Target, an Enhancer of rudimentary-domain-containing protein from Mucorales: MTVHTILLTQKDQSPASRTYFDYETIASAMDNIAGLYEQKLQQENPRLGEIQYRAEDLFHFIDSHKEFVALVFDPSSSNYRPRDKEWIKQSLLRHFSNARSDPPQPRQQHQQQRSRGGGGYHRQSRRW

Starting minibinder, 64 residues: LPRIVERVEILRDADGAVSLVREVDEHSGVVVDIDPRYAPTRRSAFRLLARAMERAGYRRVPPQ

The site is a sheet surface of the target, where I6, L8, Y20, L71 and Y80 lie near the charged R18, D22, E24 and E67. The binder lays its helix across it and runs its C-terminal loop along target R18 to F21. All structures and binding effects are computed in silico, not measured. Each trial is compared with the parent, the best design up to that point. Residues belong to the binder unless marked as the target's.

Trial 1 introduces L20K/R60H. L20, in strand 2, has no stable contact, while R60, in the C-terminal loop, lies against target Y20 and forms a salt bridge with target D22. The substitution is predicted to be about neutral for affinity, and the parent stays. K20 only grazes target P82. H60 keeps the packing and hydrogen-bonds to target D22, which may substitute for the salt bridge.

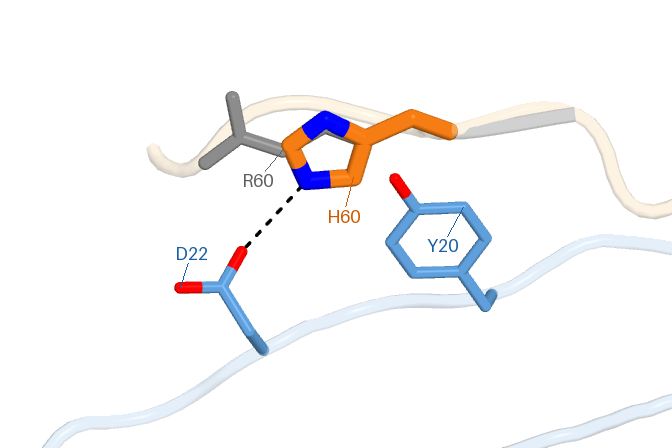
R60H beside target Y20 and D22, with the old side chain gray, the new one orange and target residues blue. These views use one predicted model apiece and draw its polar contacts as dashes; a bond that most other predictions lack is treated as absent in the text.

Trial 2 tests G16D/Y58L. Loop residue G16 brushes target E67; Y58, in the C-terminal loop, covers target L8, R18 and T19 and hydrogen-bonds to target E67. Judged against the parent, the pair confers little change in modelled binding and is not kept. D16 makes no lasting contact, and L58 retains only target R18. The binder shifts, loosening helix contacts while I34 reaches target Y80. The tyrosine thus appears dispensable here.

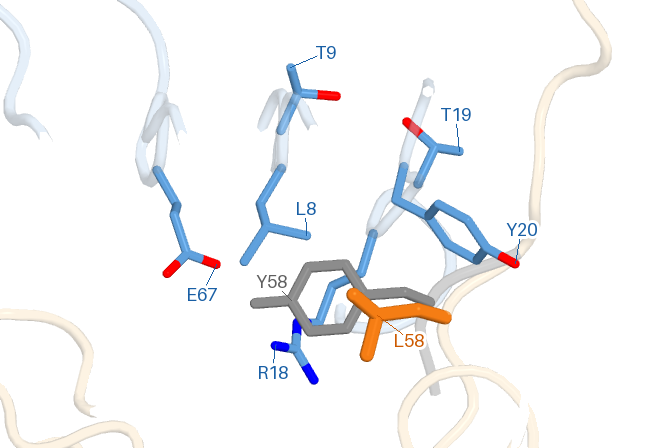
Y58L with target L8, R18, T19 and E67.

Trial 3 combines F46L/Y58F. F46 projects from the helix onto target H4, I6, Y20, D22 and Y80, and Y58 makes the contacts just described. The computed effect on binding is strongly unfavorable, and the pair is dropped. No reliable complex emerges. Since position 58 tolerated leucine, loss of the broad ring at 46 is the likelier cause.

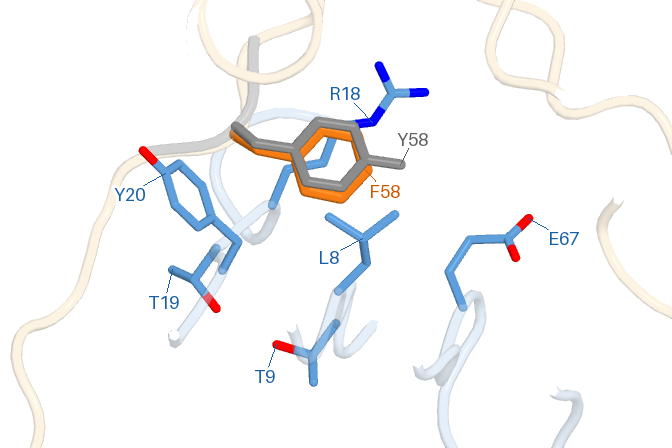
Y58F with target L8, R18, T19 and E67.

Trial 4 introduces P36Q/R60K. P36, in a loop, skims target S77 and S78, and R60 contacts target Y20 and D22. With these in place, the target is predicted to be engaged less well, so the parent stays. K60 preserves both packing and salt bridge, while Q36 makes no stable contact. Removing proline may loosen the loop, although neither mutation is isolated.

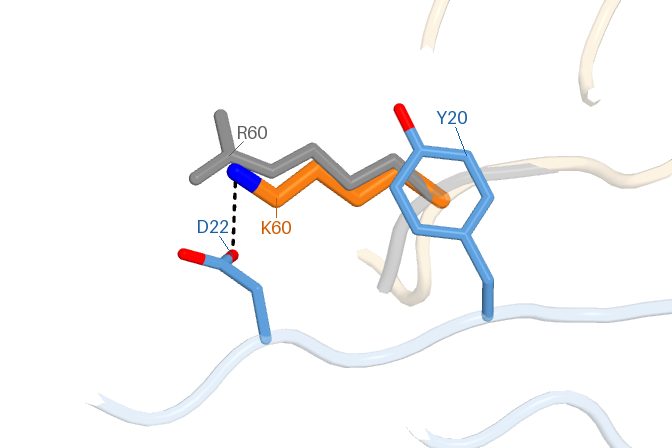
R60K with target Y20 and D22.

Trial 5 tests S19L/G29N. S19, in strand 2, grazes target P82, and G29, in strand 3, has no lasting contact. The pair is predicted to favor complex formation and becomes the parent. Neither new side chain settles on the target. The binder repositions, bringing V32 onto target L71, while F46 loses target Y80 and L49 loses target L71. The contacts do not explain the gain, which may be indirect.

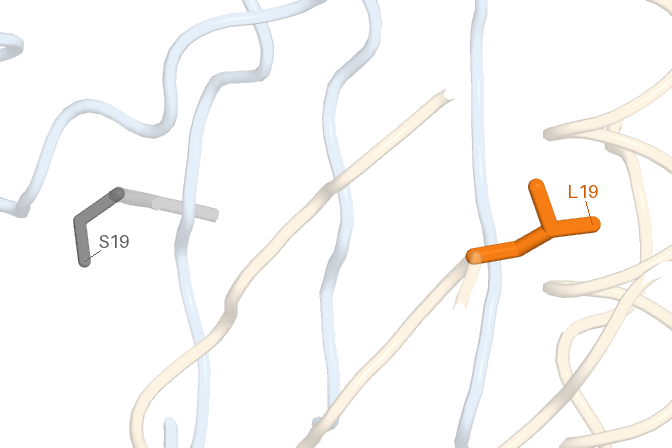
S19L, with the old binder laid onto the new pose and no target residue close enough to draw.

Trial 6 combines R22F/D33S. R22, in strand 2, forms a salt bridge with target E67 but sits near the like-charged target R18; D33, in strand 3, brushes target N79. If both are applied, predicted binding rises sharply, and the variant becomes the parent. F22 rests against target L8, while S33 remains marginal. E6 gains a salt bridge with target R18, and E26 a backbone hydrogen bond to target K66. Replacing charge repulsion with nonpolar packing is a plausible reason, though D33S may contribute.

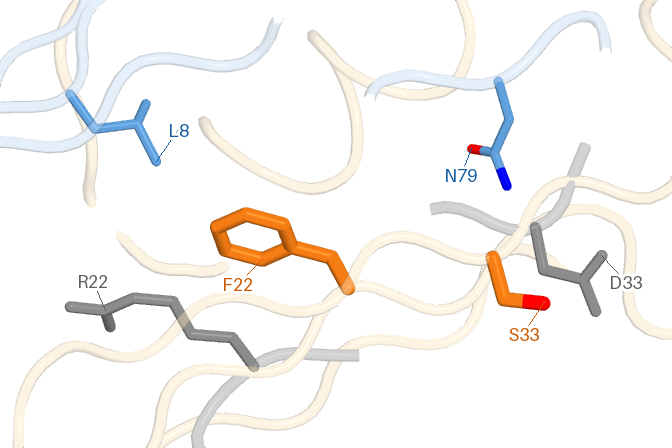
R22F/D33S with target L8 and N79, the old binder laid onto the new pose.

Trial 7 introduces E9L/V61A. E9, in strand 1, has no stable contact. V61, in the C-terminal loop, lies against target T19 and F21 and pairs its backbone with target Y20. The substitution reduces predicted affinity and is discarded. L9 remains out of contact, and A61 keeps the backbone pairing but loses target T19. R7 also approaches the like-charged target R18 as E6 loses its packing there. Either change could account for the decline.

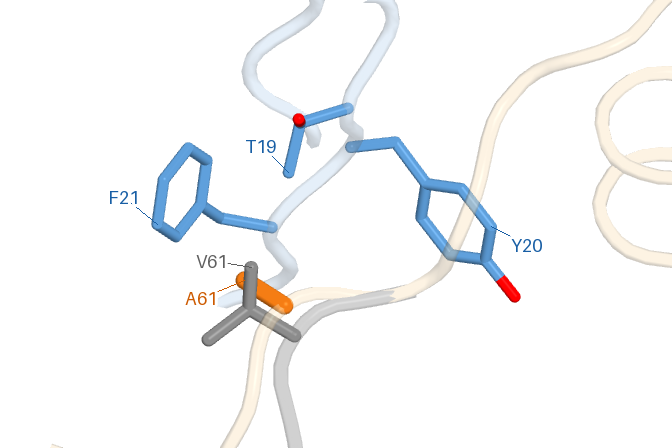
V61A with target T19, Y20 and F21.

Trial 8 tests V5I/F46K. V5, in strand 1, skims target R18, and F46 covers target H4, I6, Y20 and D22. Against the parent, the pair confers greatly diminished binding in the model and is dropped. The binder cannot be placed with confidence. V5I is conservative, so the probable cause is a charged, flexible lysine replacing a ring on a largely nonpolar patch.

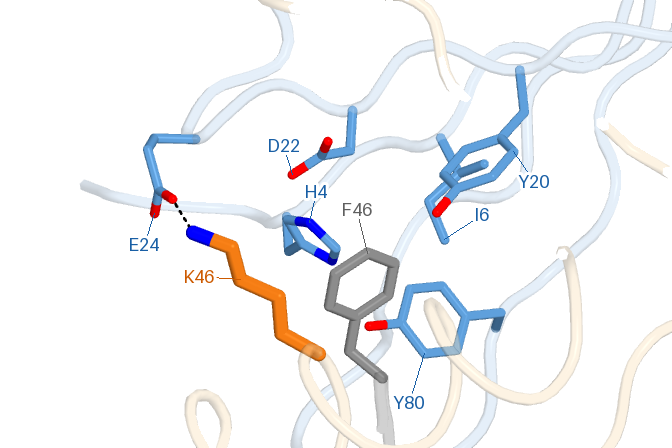
F46K with target H4, I6, Y20 and D22.

Trial 9 combines S28G/V31A in strand 3. S28 hydrogen-bonds to target K66 and touches target E67, whereas V31 has no lasting contact. The computed effect on binding is essentially null, and the parent stays. G28 only grazes that edge of the site, and A31 remains out of contact. The serine's hydrogen bonds seem to add little, perhaps because water can replace them.

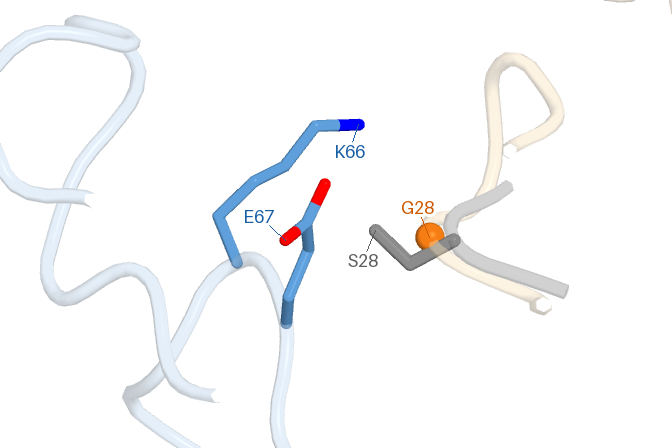
S28G with target K66 and E67.

Trial 10 introduces E54N/R59K. E54, on the helix, touches and hydrogen-bonds to target Y20, and loop residue R59 pairs its backbone with target R18 and Y20. With both in place, the target is predicted to be engaged about as well as by the parent, which is retained. N54 largely withdraws from target Y20, suggesting that this bond is minor. K59 keeps the pairing, which uses only main-chain atoms.

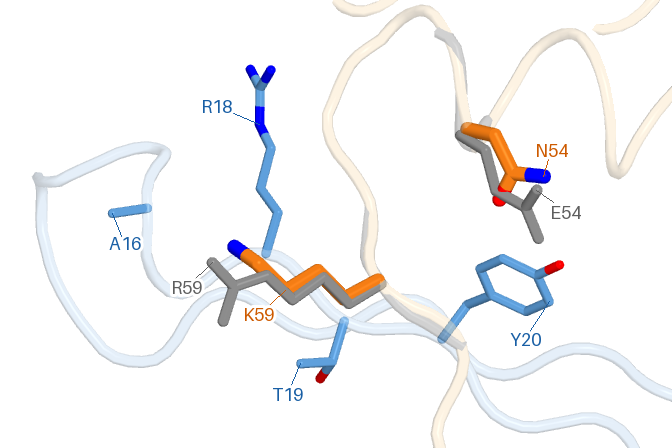
E54N/R59K with target R18, T19 and Y20.

Trial 11 tests E26Y/F46I. Loop residue E26 makes a backbone hydrogen bond to target K66, and F46 occupies its patch around target I6 and Y20. The pair is predicted to strongly disfavor complex formation and is set aside. No dependable binding mode is found. Together with the leucine variant, this suggests that hydrophobicity alone is insufficient at 46, although E26Y may share the blame.

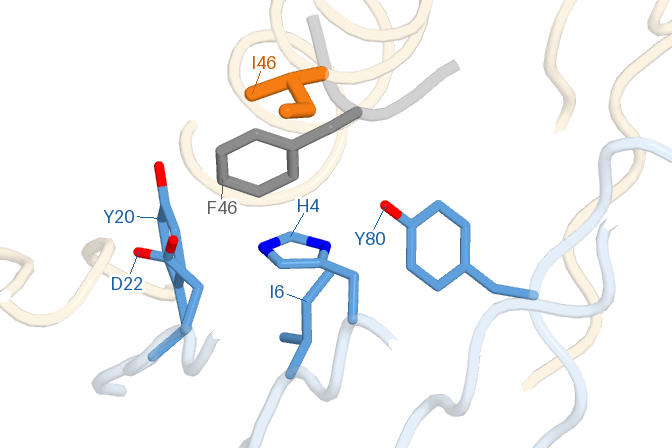
F46I with target H4, I6, Y20 and D22, the variant laid onto the earlier design's pose.

Trial 12 combines L49V/Y58H. L49, on the helix, contacts target I6 and Y80; Y58 contacts target L8, R18, T19 and E67. If these are applied, predicted binding falls steeply, so the parent stays. H58 reproduces the tyrosine's contacts, but V49 no longer reaches target I6, and peripheral contacts from E6, E26 and S28 are lost. The shorter valine, also a poorer helix former, is the likelier cause.

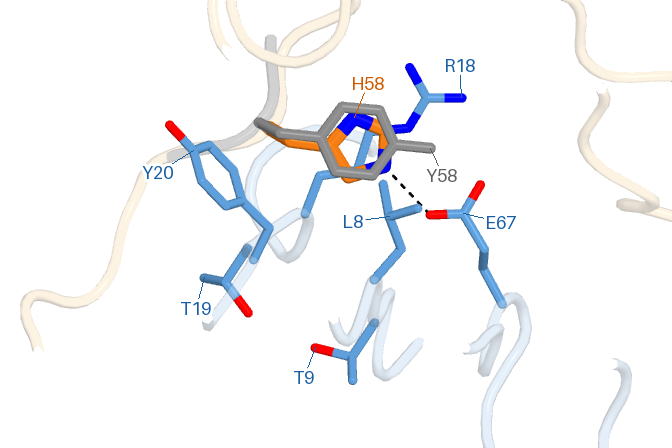
Y58H with target L8, R18, T19 and E67.

Trial 13 introduces G57W/V61L in the C-terminal loop. G57 brushes target P15 and R18, and V61 lies along target T19 to F21. The substitution greatly reduces predicted affinity and is discarded. The model gives no trustworthy complex. Glycine just after a helix often adopts a conformation that other residues resist, so tryptophan may distort the loop or crowd the target.

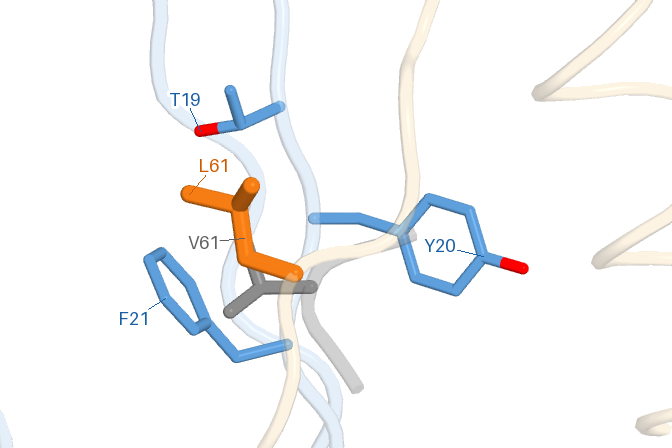
V61L with target T19, Y20 and F21.

Trial 14 tests F46Y/V61L. F46 covers target H4, I6, Y20 and D22, and V61 again contacts target T19 to F21. Judged against the parent, the pair confers about the same modelled binding and is not adopted. Y46 keeps most of the packing, giving up target Y20 but hydrogen-bonding to target D22, consistent with a need for a ring here. L61 retains the valine's contacts, which points to G57W as the problem in trial 13.

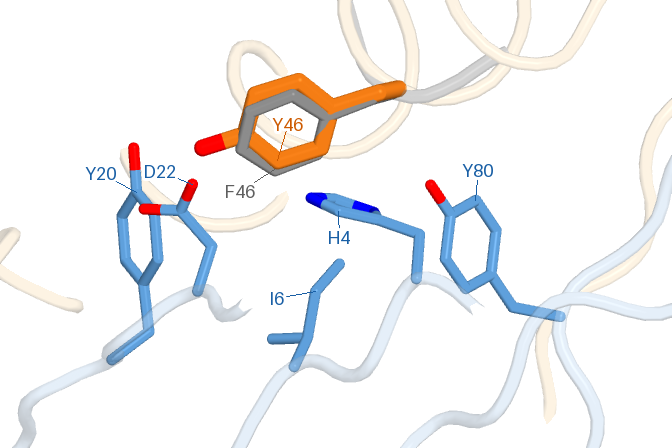
F46Y with target H4, I6, Y20 and D22.

Trial 15 combines V32D/E54F. V32, in strand 3, touches target L71 and makes a backbone hydrogen bond to target N79; E54 contacts target Y20. The computed effect on binding is strongly unfavorable, and the pair is dropped. Neither new residue holds a contact, and E26 and S28 lose bonds to target K66. Aspartate suits neither a strand nor a leucine neighbor, and position 54 tolerated asparagine, so V32D is suspect, though the bulk of F54 may also matter.

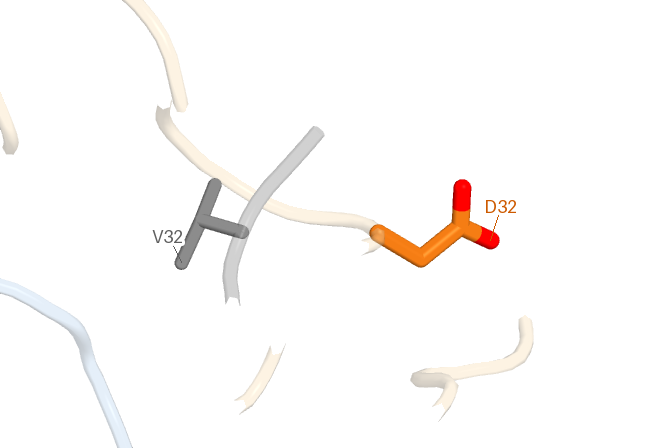
V32D, with the old binder laid onto the new pose and no target residue close enough to draw.

Trial 16 introduces I34L/M53R. I34, in strand 3, touches target N79, and M53, on the helix, sits among target I6, L8 and Y20. With these in place, the target is predicted to be engaged far less well, and the parent stays. No convincing complex forms. Burying arginine's charge among nonpolar side chains probably costs more than the conservative change at 34.

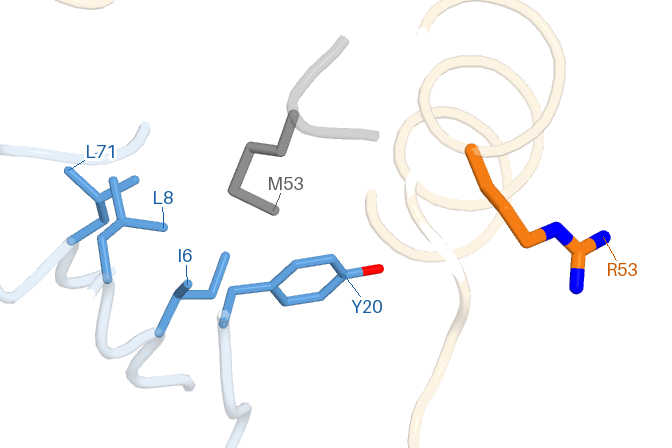
M53R with target I6, L8, Y20 and L71, the variant laid onto the earlier design's pose.

Trial 17 tests H27Q/V61I. Loop residue H27 skims target K66, and V61 contacts target T19 to F21. The pair is predicted to leave complex formation largely unaffected and is not kept. Q27 stays peripheral, and I61 preserves the packing and backbone pairing. Position 61 appears to accept any of the branched aliphatic side chains.

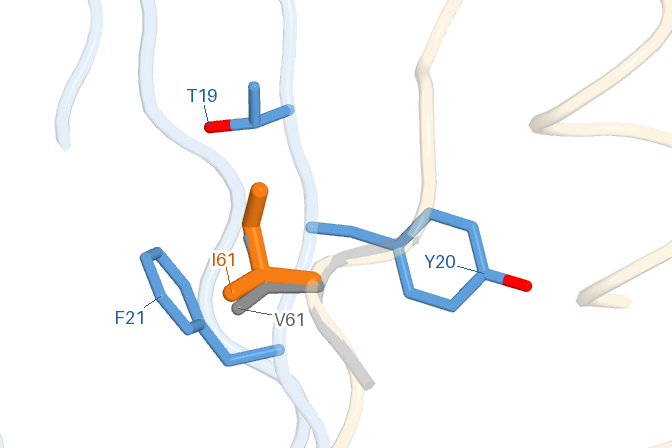
V61I with target T19, Y20 and F21.

Trial 18 combines F22W/R42Q. F22 rests on target L8. R42, on the helix, lies against target H4 and F73, hydrogen-bonds to the former, and forms a salt bridge with target E24. If both are applied, predicted binding drops sharply, and the pair is discarded. W22 still touches target L8, and Q42 hydrogen-bonds to target H4 and Y80, but the salt bridge is gone, as are contacts from E6, E26 and S28. The lost charge pair, the larger ring, or both may be responsible.

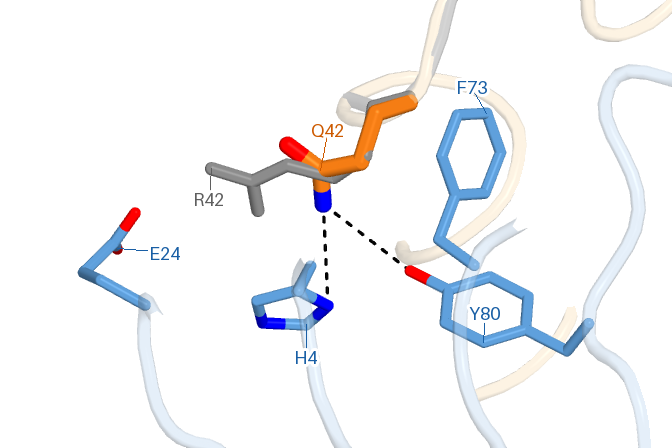
R42Q with target H4, E24, F73 and Y80.

The best design overall is that of trial 6, which carries S19L/R22F/G29N/D33S and is predicted to bind far better than the start, with a confidently modelled interface: LPRIVERVEILRDADGAVLLVFEVDEHSNVVVSIDPRYAPTRRSAFRLLARAMERAGYRRVPPQ

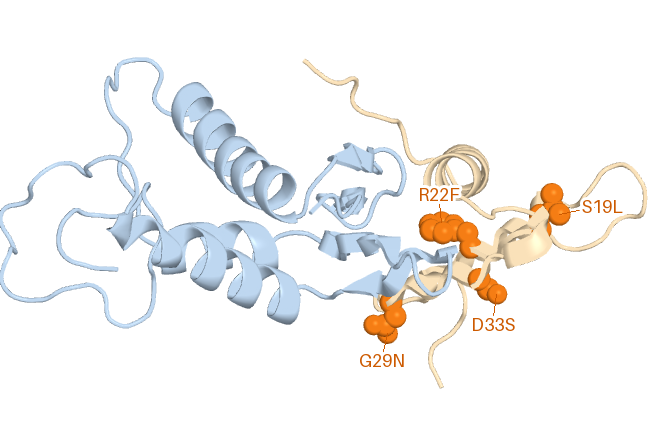
The final complex, with the target pale blue, the binder pale orange and side chains that differ from the start as orange spheres.

Because mutations were paired, preferences at single positions are inferences. The predictions favor a nonpolar center over target I6, L8, Y20 and L71: phenylalanine or tyrosine at 46, leucine at 49, methionine at 53, valine at 32, and phenylalanine rather than arginine at 22. Around it, they favor arginine at 42 facing target E24, glutamate at 6 facing target R18, and a C-terminal loop that pairs its backbone with target R18 and Y20, with glycine at 57 and valine, leucine or isoleucine at 61. Positions 28 and 58 to 60 tolerate some substitution. The changes to avoid are charge at 32, 46 or 53, loss of the ring at 46, shorter side chains at 49 or 61, bulk at 57, and positive charge near target R18.